# Substitutions in an antibody Fv modelled against a WGR domain-containing protein

The target was a WGR domain-containing protein from Allochromatium humboldtianum, possibly a single domain of it: MFRWIHPTKRRYYIASPIQDLFGDWALVVCWGGLDSHLGGTRTVWAASVSEIERQIAAISRRRQRHGYVEAPARPLS

The starting Fv, numbered sequentially along each chain, was: VH: QVQLVQSGAELKKPGSSVKVSCKASGYTFTDYVMNWVKQAPGQGLEWIGRIFAKSGITHYNQDFKDKATLTVDKSTNTAYMELSSLRSEDTAVYYCARDTGSVRFDWGQGTLVTVSS VL: DIQMTQSPSTLSASVGDRVTITCKASENINNDLSWYQQKPGKAPKLLIYGASSLQTGVPSRFSGSGSGTDFTLTISSLQPDDFATYYCGQYFIYPLTFGQGTKVEVK

Modelled complex:
């Protein structure tokens, strides 16, 4: 699980790679406010783990351009 | 039983490099993140960076981005930290630390790197 | 980066004393704070995580409290084994950052 936080706006963005029973890859993306129940989720399918890694890198660059910083993974609450 | 066994103390000259090893046992190496931490003599703790053992994806403290290089060898369950262009300020004990989730660290015993002319 | 300000830097105490160490974060870190104990020549040892959760095997005389920016480590009755240096560390965002340490020494 990969996690980004906007520390002043107190928002989060999470990307979690998953692999189904057939070996197919997907990226589950979640976002919202740290102090809110509001947010969204999206599933993005991928052909390989390499594609998942490329998607994570792209998400990281975009989130950082928007003032997010990388954060250690932790359980959702 | 989790163990992180680091390589022995190093005495280095300025301008050289050093590669510290951290051999892991007692857990599935590729399931966890490995961190590296610096402690200069009589000083506090500085986080250097972390590496995902499965993918090799790294994140560095900006203060160490041009100093440290983190790698793993999955075949030997070993993490490495290389320090380049050594200076006297790099004299410290360096720790590897496994993140067991929620940044709960299991620490190696530390490796003293001494840089002297 | 999140600055962690720990106080006091040095604390002189006797066995049986109640010891309190404080840690202040420069930004709201929720409860993503750990406390570590370190003895000379040894690696740090995790005591408290999540600001208040006691790590397995750590004596119950250790407790942690606080959230947001202000955090406290308390030793209810200091034992001989507790003379050491203590660090707080935040794990809300990278880079991970630590307080400068509090040395608890014999009075």
């Amino acid at each position: 699980m990969f996690r980004w936080i906007h520390p002043t706006k107190r928002r989060y963005y999470i990307a979690s790679p998953i692999q189904d029973l057939f070996g197919d890859w997907a990226l589950v993306v979640c976002w919202g406010g740290l102090d809110s129940h509001l947010g969204g989720t999206r599933t993005v399918w991928a052909a390989s783990v390499s594609e998942i890694e490329r998607q994570i890198a792209a998400i990281s660059r975009r989130r950082q351009r928007h003032g997010y910083v990388e954060a250690p993974a932790r359980p959702l609450s | 039983q989790v163990q992180l066994v680091q390589s022995g103390a190093e005495l280095k000259k300025p301008g050289s490099s050093v590669k510290v090893s951290c051999k892991a046992s007692g857990y599935t190496f590729t399931d966890y993140v490995m961190n590296w931490v610096k402690q200069a003599p009589g000083q506090g703790l500085e986080w250097i960076g972390r590496i995902f053992a499965k993918s090799g994806i790294t994140h560095y403290n900006q203060d160490f981005k041009d100093k440290a290089t983190l790698t793993v060898d999955k075949s030997t369950n070993t993490a490495y930290m290389e320090l380049s262009s050594l200076r006297s300020e790099d004299t410290a004990v360096y720790y590897c630390a496994r993140d067991t989730g929620s940044v709960r660290f299991d620490w190696g015993q530390g490796t003293l790197v001494t840089v002297s002319s | 980066d999140i600055q962690m300000t720990q106080s006091p830097s040095t604390l002189s105490a006797s066995v049986g004393d109640r010891v309190t160490i404080t840690c202040k974060a420069s930004e709201n870190i929720n409860n993503d704070l750990s406390w570590y104990q370190q003895k000379p020549g040894k690696a740090p040892k995790l005591l408290i995580y999540g600001a208040s959760s006691l790590q397995t095997g750590v004596p119950s005389r250790f407790s942690g409290s606080g959230s947001g920016t202000d955090f406290t480590l308390t030793i209810s009755s200091l034992q001989p084994d507790d003379f050491a240096t203590y660090y707080c560390g935040q794990y809300f965002i990278y880079p991970l950052t630590f307080g400068q340490g509090t040395k608890v020494e014999v009075k």

All structures and binding effects described here were inferred by computation, and none was observed experimentally.

Trial 1. The light chain received tyrosine in place of Asn28, phenylalanine in place of Tyr91 and leucine in place of Ile93. The variant came out behind the starting design in the prediction. Originally, Asn28 in CDR-L1 lay against target Arg10, while in CDR-L3 Tyr91 grazed target Pro72 and Ile93 rested on target Ile5 and Val69. The variant could not be placed reliably on the target, so its contacts offered no explanation. The starting design remained the incumbent.

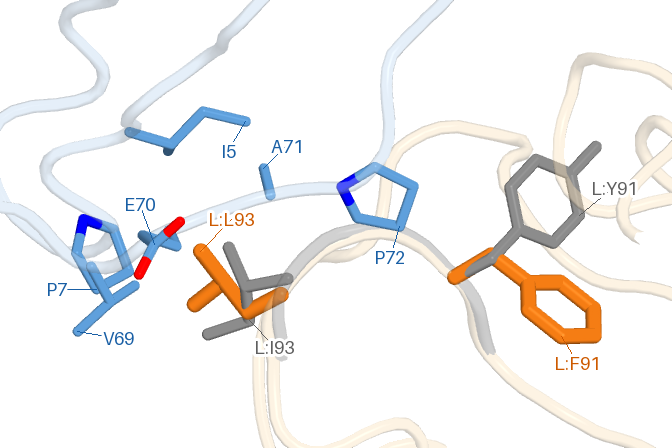
Light-chain Leu93 and Phe91, laid onto the earlier pose near target Ile5, Val69 and Pro72, with old side chains gray, new ones orange and target residues blue. These views use one predicted model apiece and draw its polar contacts as dashes; the description keeps to bonds found in a majority of the models.

Trial 2. Heavy-chain CDR-H2 received leucine in place of Ser55 and arginine in place of Ile57. Predicted binding was greatly improved, and the variant became the incumbent. Ser55 had only brushed target Glu53, whereas leucine settled against target Phe2. Arginine preserved the isoleucine's contact with Phe2, reached Glu53 and Ile56 on the target helix, and formed a salt bridge with Glu53. Added nonpolar contact and charge pairing plausibly both helped, although this trial did not separate them.

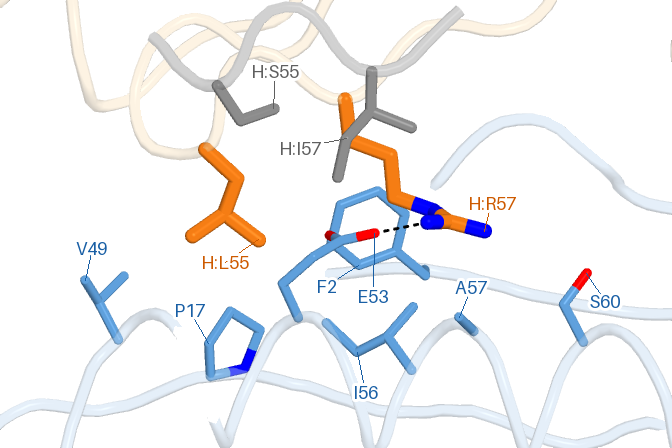
Heavy-chain Arg57 and Leu55 with target Phe2, Glu53 and Ile56.

Trial 3. With leucine in place of heavy-chain Arg57 and tyrosine in place of light-chain Phe92, the predicted effect was negative. Leucine still touched target Phe2, Glu53 and Ile56 but could not supply the salt bridge. Tyrosine in CDR-L3 kept the phenylalanine's contact with target Ile5 and lost that with Leu34. Either loss could have been responsible, and neither substitution was kept.

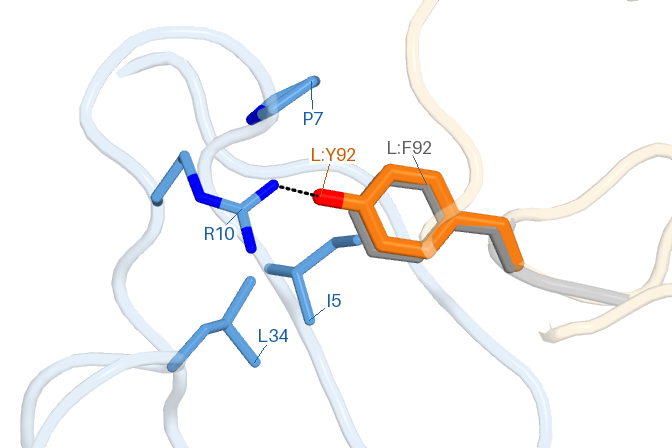
Light-chain Tyr92 in place of Phe92, with target Ile5, Pro7, Arg10 and Leu34.

Trial 4. Arginine in place of heavy-chain Val103, in CDR-H3, reduced predicted binding and was not adopted. Valine had rested on target Pro72. Arginine gave up that nonpolar contact and brought a positive charge close to target Arg74, which probably introduced repulsion.

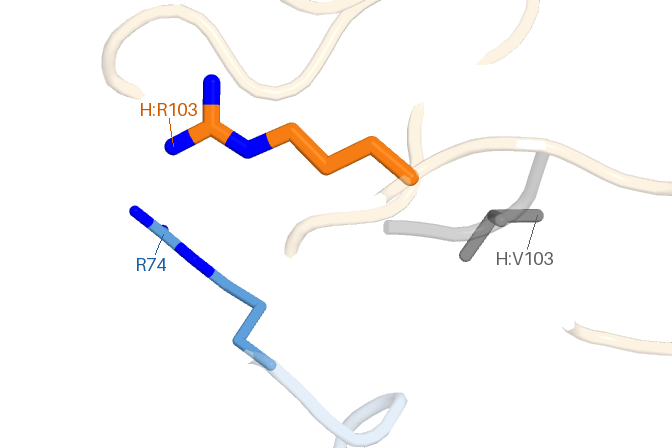
Heavy-chain Arg103 in place of Val103 near target Arg74, with the old binder laid onto the new pose.

Trial 5. Tyrosine in place of heavy-chain Gly101 left predicted binding essentially unchanged. Glycine had made only marginal contact with target Pro75, while the aromatic side chain lay against both Ala73 and Pro75. This loop of the target evidently had room for a ring, but the extra contact brought no clear benefit, and the incumbent stood.

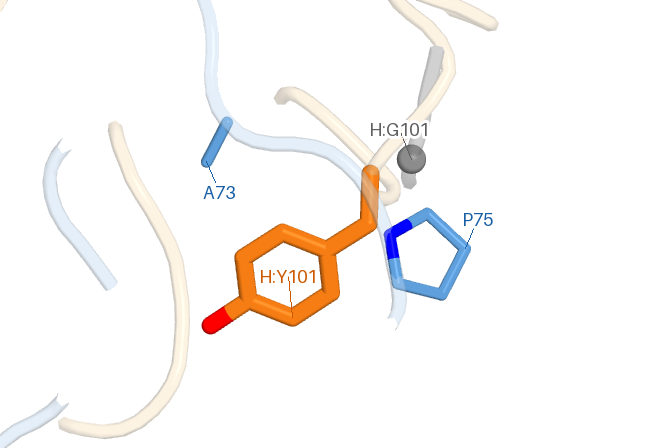
Heavy-chain Tyr101 in place of Gly101, with target Ala73 and Pro75.

Trial 6. Light-chain CDR-L3 received glycine in place of Tyr91 and alanine in place of Leu96. The variant came out far behind in the prediction and was discarded. Leu96 had lain against target Pro72, with Tyr91 at the edge of the same residue. In the variant the Fv bound in a different orientation, with Ala96 making no persistent contact and Gly91 grazing target Arg54. Removing both large side chains may have dismantled the surface that held Pro72.

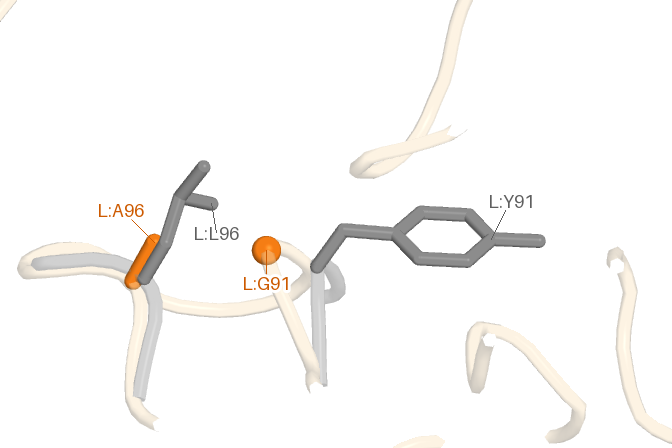
Light-chain Gly91 and Ala96, with the old binder laid onto the new pose and no target residue close enough to be drawn.

Trial 7. Leucine in place of heavy-chain Phe52, leucine in place of heavy-chain Val103 and serine in place of light-chain Tyr91 were tried together. The predicted effect was strongly negative. Leu52 still met target Phe2, and Ser91, like the tyrosine, just reached target Pro72, but Leu103 lost the valine's hold on Pro72. The salt bridges from heavy-chain Arg57 to target Glu53 and from light-chain Asp32 to target Arg74 also disappeared. The disturbance thus spread beyond the substituted positions and could not be assigned to any one of them. The incumbent was retained.

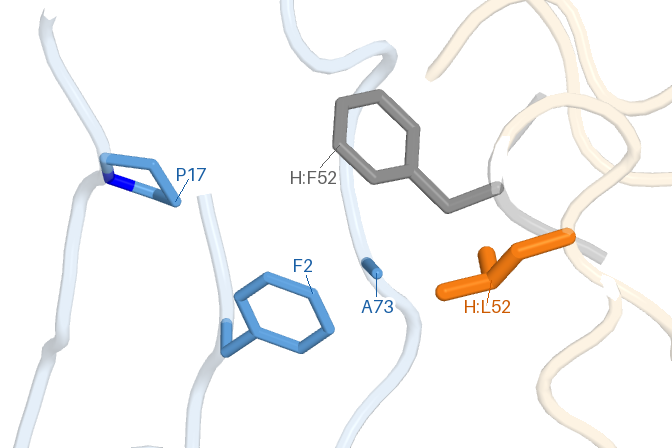
Heavy-chain Leu52 in place of Phe52, with target Phe2, Pro17 and Ala73.

Trial 8. Tyrosine in place of heavy-chain Gly101 and arginine in place of heavy-chain Val103 were combined with serine in place of light-chain Tyr91. This variant came out ahead in the prediction and became the incumbent. Tyr101 lay against target Ala73, Arg103 again left Pro72 for the vicinity of target Arg74, and Ser91 lightly touched Pro72 and Arg74. Heavy-chain Phe52 gained contact with target Pro17. Tyr101 alone had been neutral and Arg103 alone unfavorable, so the gain apparently depended on the serine or on the combination. The smaller side chain might have let the neighboring loops settle differently, but the contacts did not establish this.

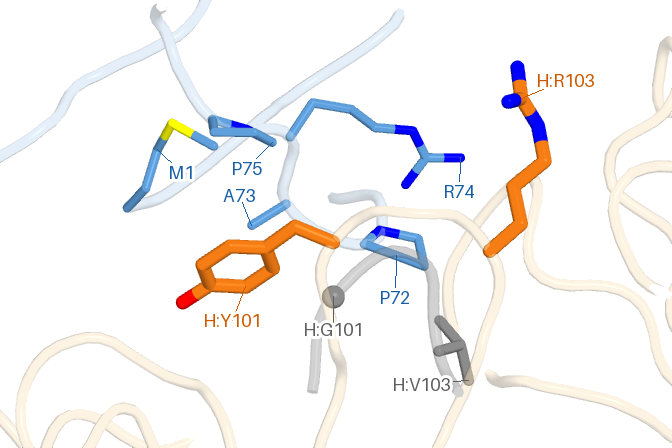
Heavy-chain Tyr101 and Arg103 with target Met1, Pro72, Ala73, Arg74 and Pro75.

Trial 9. With leucine in place of light-chain Asn28 and glycine in place of light-chain Phe92, predicted binding was sharply reduced, and both were dropped. Asn28 had been only marginally in contact with target Arg10, whereas Phe92 had covered target Ile5 and Leu34. The binding orientation changed, leaving Leu28 without a stable partner and Gly92 skimming target Leu21. Loss of the ring from a hydrophobic patch seemed the likelier cause, although it was not tested alone.

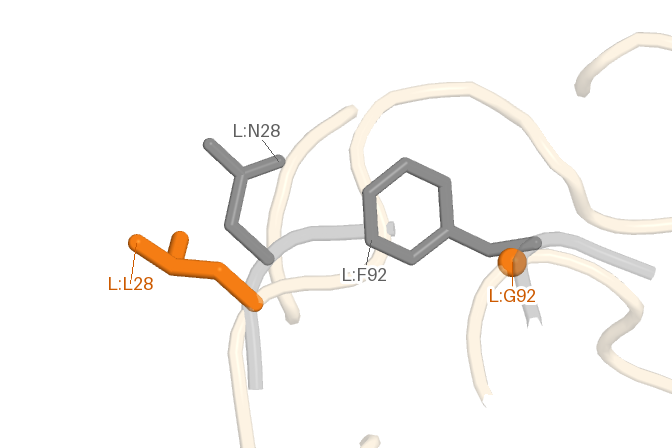
Light-chain Gly92 and Leu28, with the old binder laid onto the new pose and no target residue near enough to be shown.

Trial 10. Heavy-chain CDR-H2 received valine in place of Phe52 and arginine in place of Lys54. The prediction put this variant far behind the incumbent, which was kept. Valine reached target Phe2 but, unlike phenylalanine, not Pro17. Lysine had lain against target Trp25, whereas arginine found no lasting contact. Nearby, heavy-chain Arg50 lost contact with target Phe2, Leu55 with target Ile52, and Arg57 its close packing with target Glu53, although it gained target Ala57. The loop as a whole appeared to fit less well.

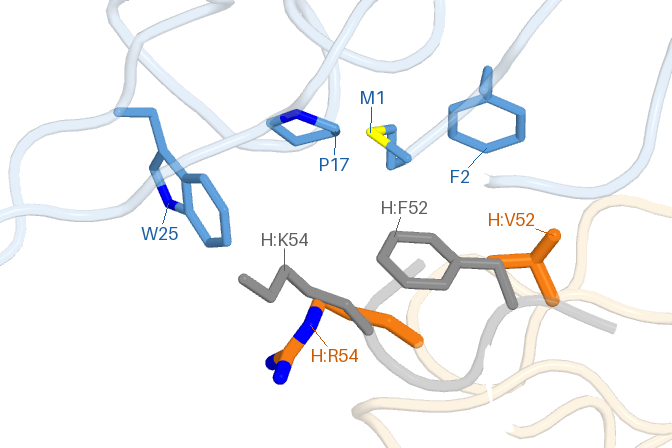
Heavy-chain Val52 and Arg54 with target Met1, Phe2, Pro17 and Trp25.

Trial 11. Valine in place of heavy-chain Phe52, this time alone, had a negative predicted effect and was not kept. The contact with target Pro17 was again lost, as was that between heavy-chain Arg50 and target Phe2. Valine was probably too short to fill the space the ring had occupied. The setback was smaller than in trial 10, suggesting that Arg54 had carried a cost of its own there.

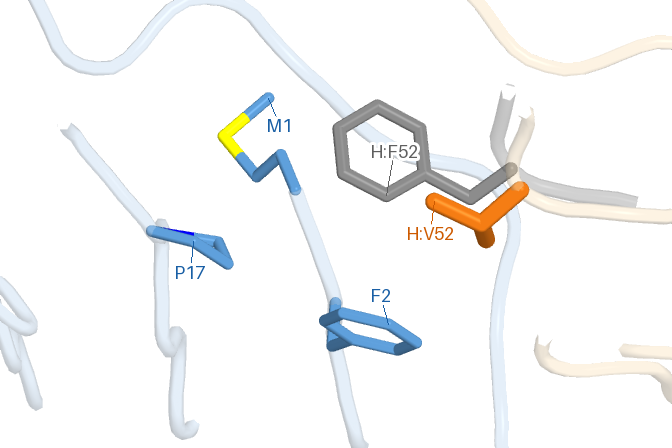
Heavy-chain Val52 in place of Phe52, with target Met1, Phe2 and Pro17.

Trial 12. Leucine in place of heavy-chain Lys54 improved predicted binding, and the variant became the incumbent. Leucine maintained the lysine's contact with target Trp25 and added Pro17, two largely nonpolar strand residues that plausibly preferred an uncharged partner. Heavy-chain Tyr101 gained a hydrogen bond to the backbone of target Met1, and heavy-chain Leu55 reached target Glu53. Heavy-chain Arg57 shifted its packing from Glu53 to target Ala57 while keeping its salt bridge.

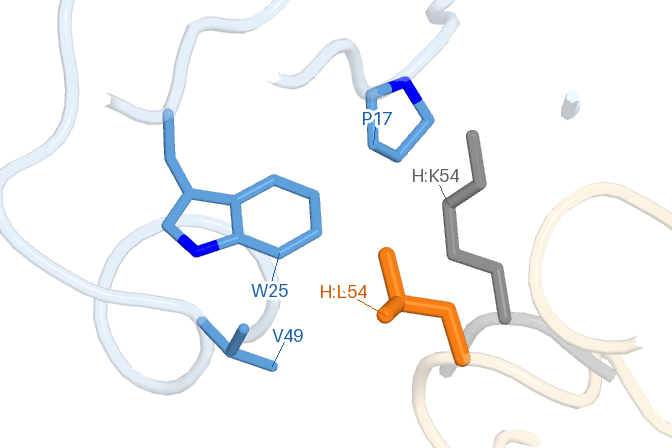
Heavy-chain Leu54 in place of Lys54, with target Pro17, Trp25 and Val49.

Trial 13. Proline in place of light-chain Asp32, in CDR-L1, had a large negative predicted effect, and the incumbent stood. The aspartate had formed a salt bridge with target Arg74, and no dependable binding orientation emerged for the variant. Proline removed the charge and may also have distorted the loop backbone, so the salt bridge was not necessarily the whole explanation.

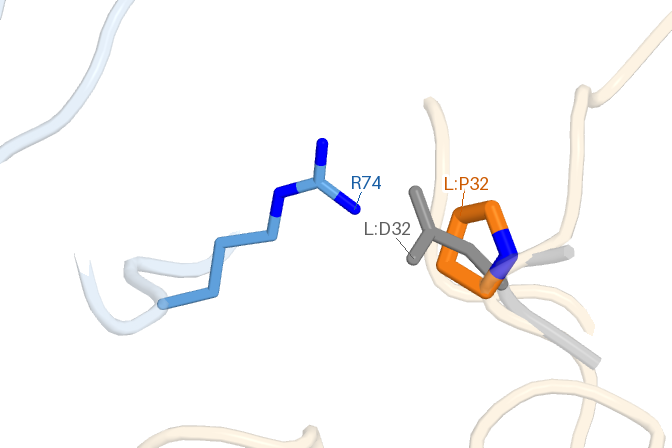
Light-chain Pro32 in place of Asp32 near target Arg74, with the variant laid onto the earlier pose.

Trial 14. The heavy chain received phenylalanine in place of Leu55 and glycine in place of Ser102, and the light chain tyrosine in place of Ser91. Predicted binding was greatly reduced, and none was carried forward. Phe55 still touched target Phe2 and Glu53 but exchanged Ile52 for Ile56. Gly102 traded a slight contact with target Pro75 for a backbone hydrogen bond with Ala73, and Tyr91 met target Pro72 more fully than serine had. However, heavy-chain Arg57 lost both target Ile56 and the Glu53 salt bridge, and heavy-chain Arg50 lost target Phe2. The larger ring may have displaced Arg57, although the three substitutions were not separated.

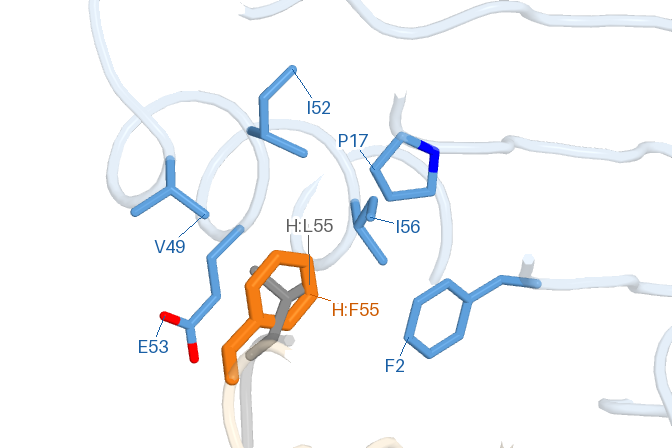
Heavy-chain Phe55 in place of Leu55, with target Phe2, Ile52, Glu53 and Ile56.

Trial 15. With aspartate in place of light-chain Asn30 and methionine in place of light-chain Tyr94, the variant came out far behind in the prediction and was set aside. At position 30, a hydrogen bond to target Arg10 became a salt bridge. Methionine preserved the tyrosine's backbone hydrogen bond with target Glu70 and its contacts with Glu70, Ala71 and Pro72. Heavy-chain Tyr101 lost its hydrogen bond to target Met1, but the contacts did little to explain so large a decline.

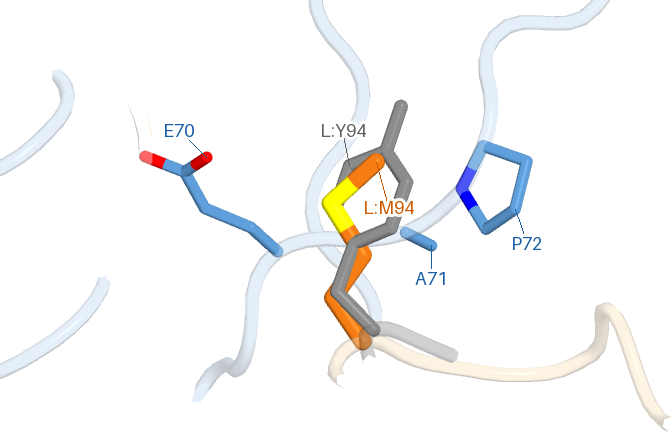
Light-chain Met94 in place of Tyr94, with target Glu70, Ala71 and Pro72.

The best design was the incumbent from trial 12, which came out far ahead of the starting design in the prediction and had a confidently modelled interface. It carried heavy-chain Leu54, Leu55, Arg57, Tyr101 and Arg103 together with light-chain Ser91: VH: QVQLVQSGAELKKPGSSVKVSCKASGYTFTDYVMNWVKQAPGQGLEWIGRIFALLGRTHYNQDFKDKATLTVDKSTNTAYMELSSLRSEDTAVYYCARDTYSRRFDWGQGTLVTVSS VL: DIQMTQSPSTLSASVGDRVTITCKASENINNDLSWYQQKPGKAPKLLIYGASSLQTGVPSRFSGSGSGTDFTLTISSLQPDDFATYYCGQSFIYPLTFGQGTKVEVK

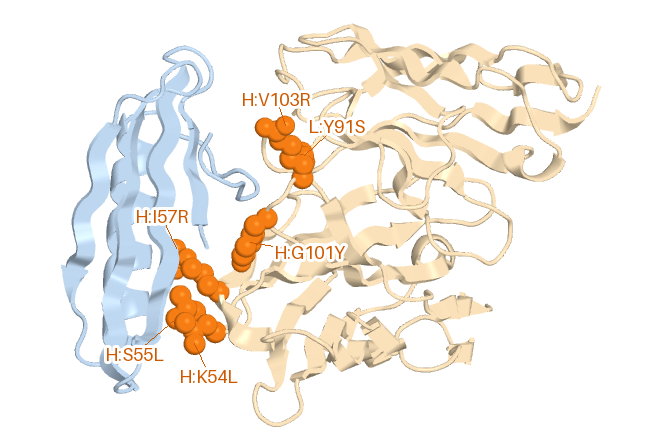
The whole final complex, with the target pale blue, the binder pale orange and the side chains that differ from the start as orange spheres.

For this target, the predictions favored a nonpolar heavy-chain CDR-H2 surface over target Phe2, Pro17, Trp25 and Ile52, with an aromatic ring at position 52 and leucines at 54 and 55. Beside it, the preferred design paired opposite charges: heavy-chain Arg57 with target Glu53, heavy-chain Arg50 with target Glu70 (also hydrogen-bonded by heavy-chain His59), and light-chain Asp32 with target Arg74. In the light chain, it retained Asn30 beside target Arg10, hydrophobic Phe92 and Ile93 over target Ile5 and Val69, and Tyr94 and Leu96 along target Glu70 to Pro72. Heavy-chain Tyr101 and Arg103 and light-chain Ser91 were favored only as a set.

The predictions disfavored valine at heavy-chain 52, probably arginine at heavy-chain 54, arginine at heavy-chain 103 on its own, and proline at light-chain 32. Combinations that stripped large side chains from CDR-L3 down to glycine or alanine, or that broke the salt bridge to target Glu53, also fell behind. An added contact or salt bridge did not by itself ensure better predicted binding.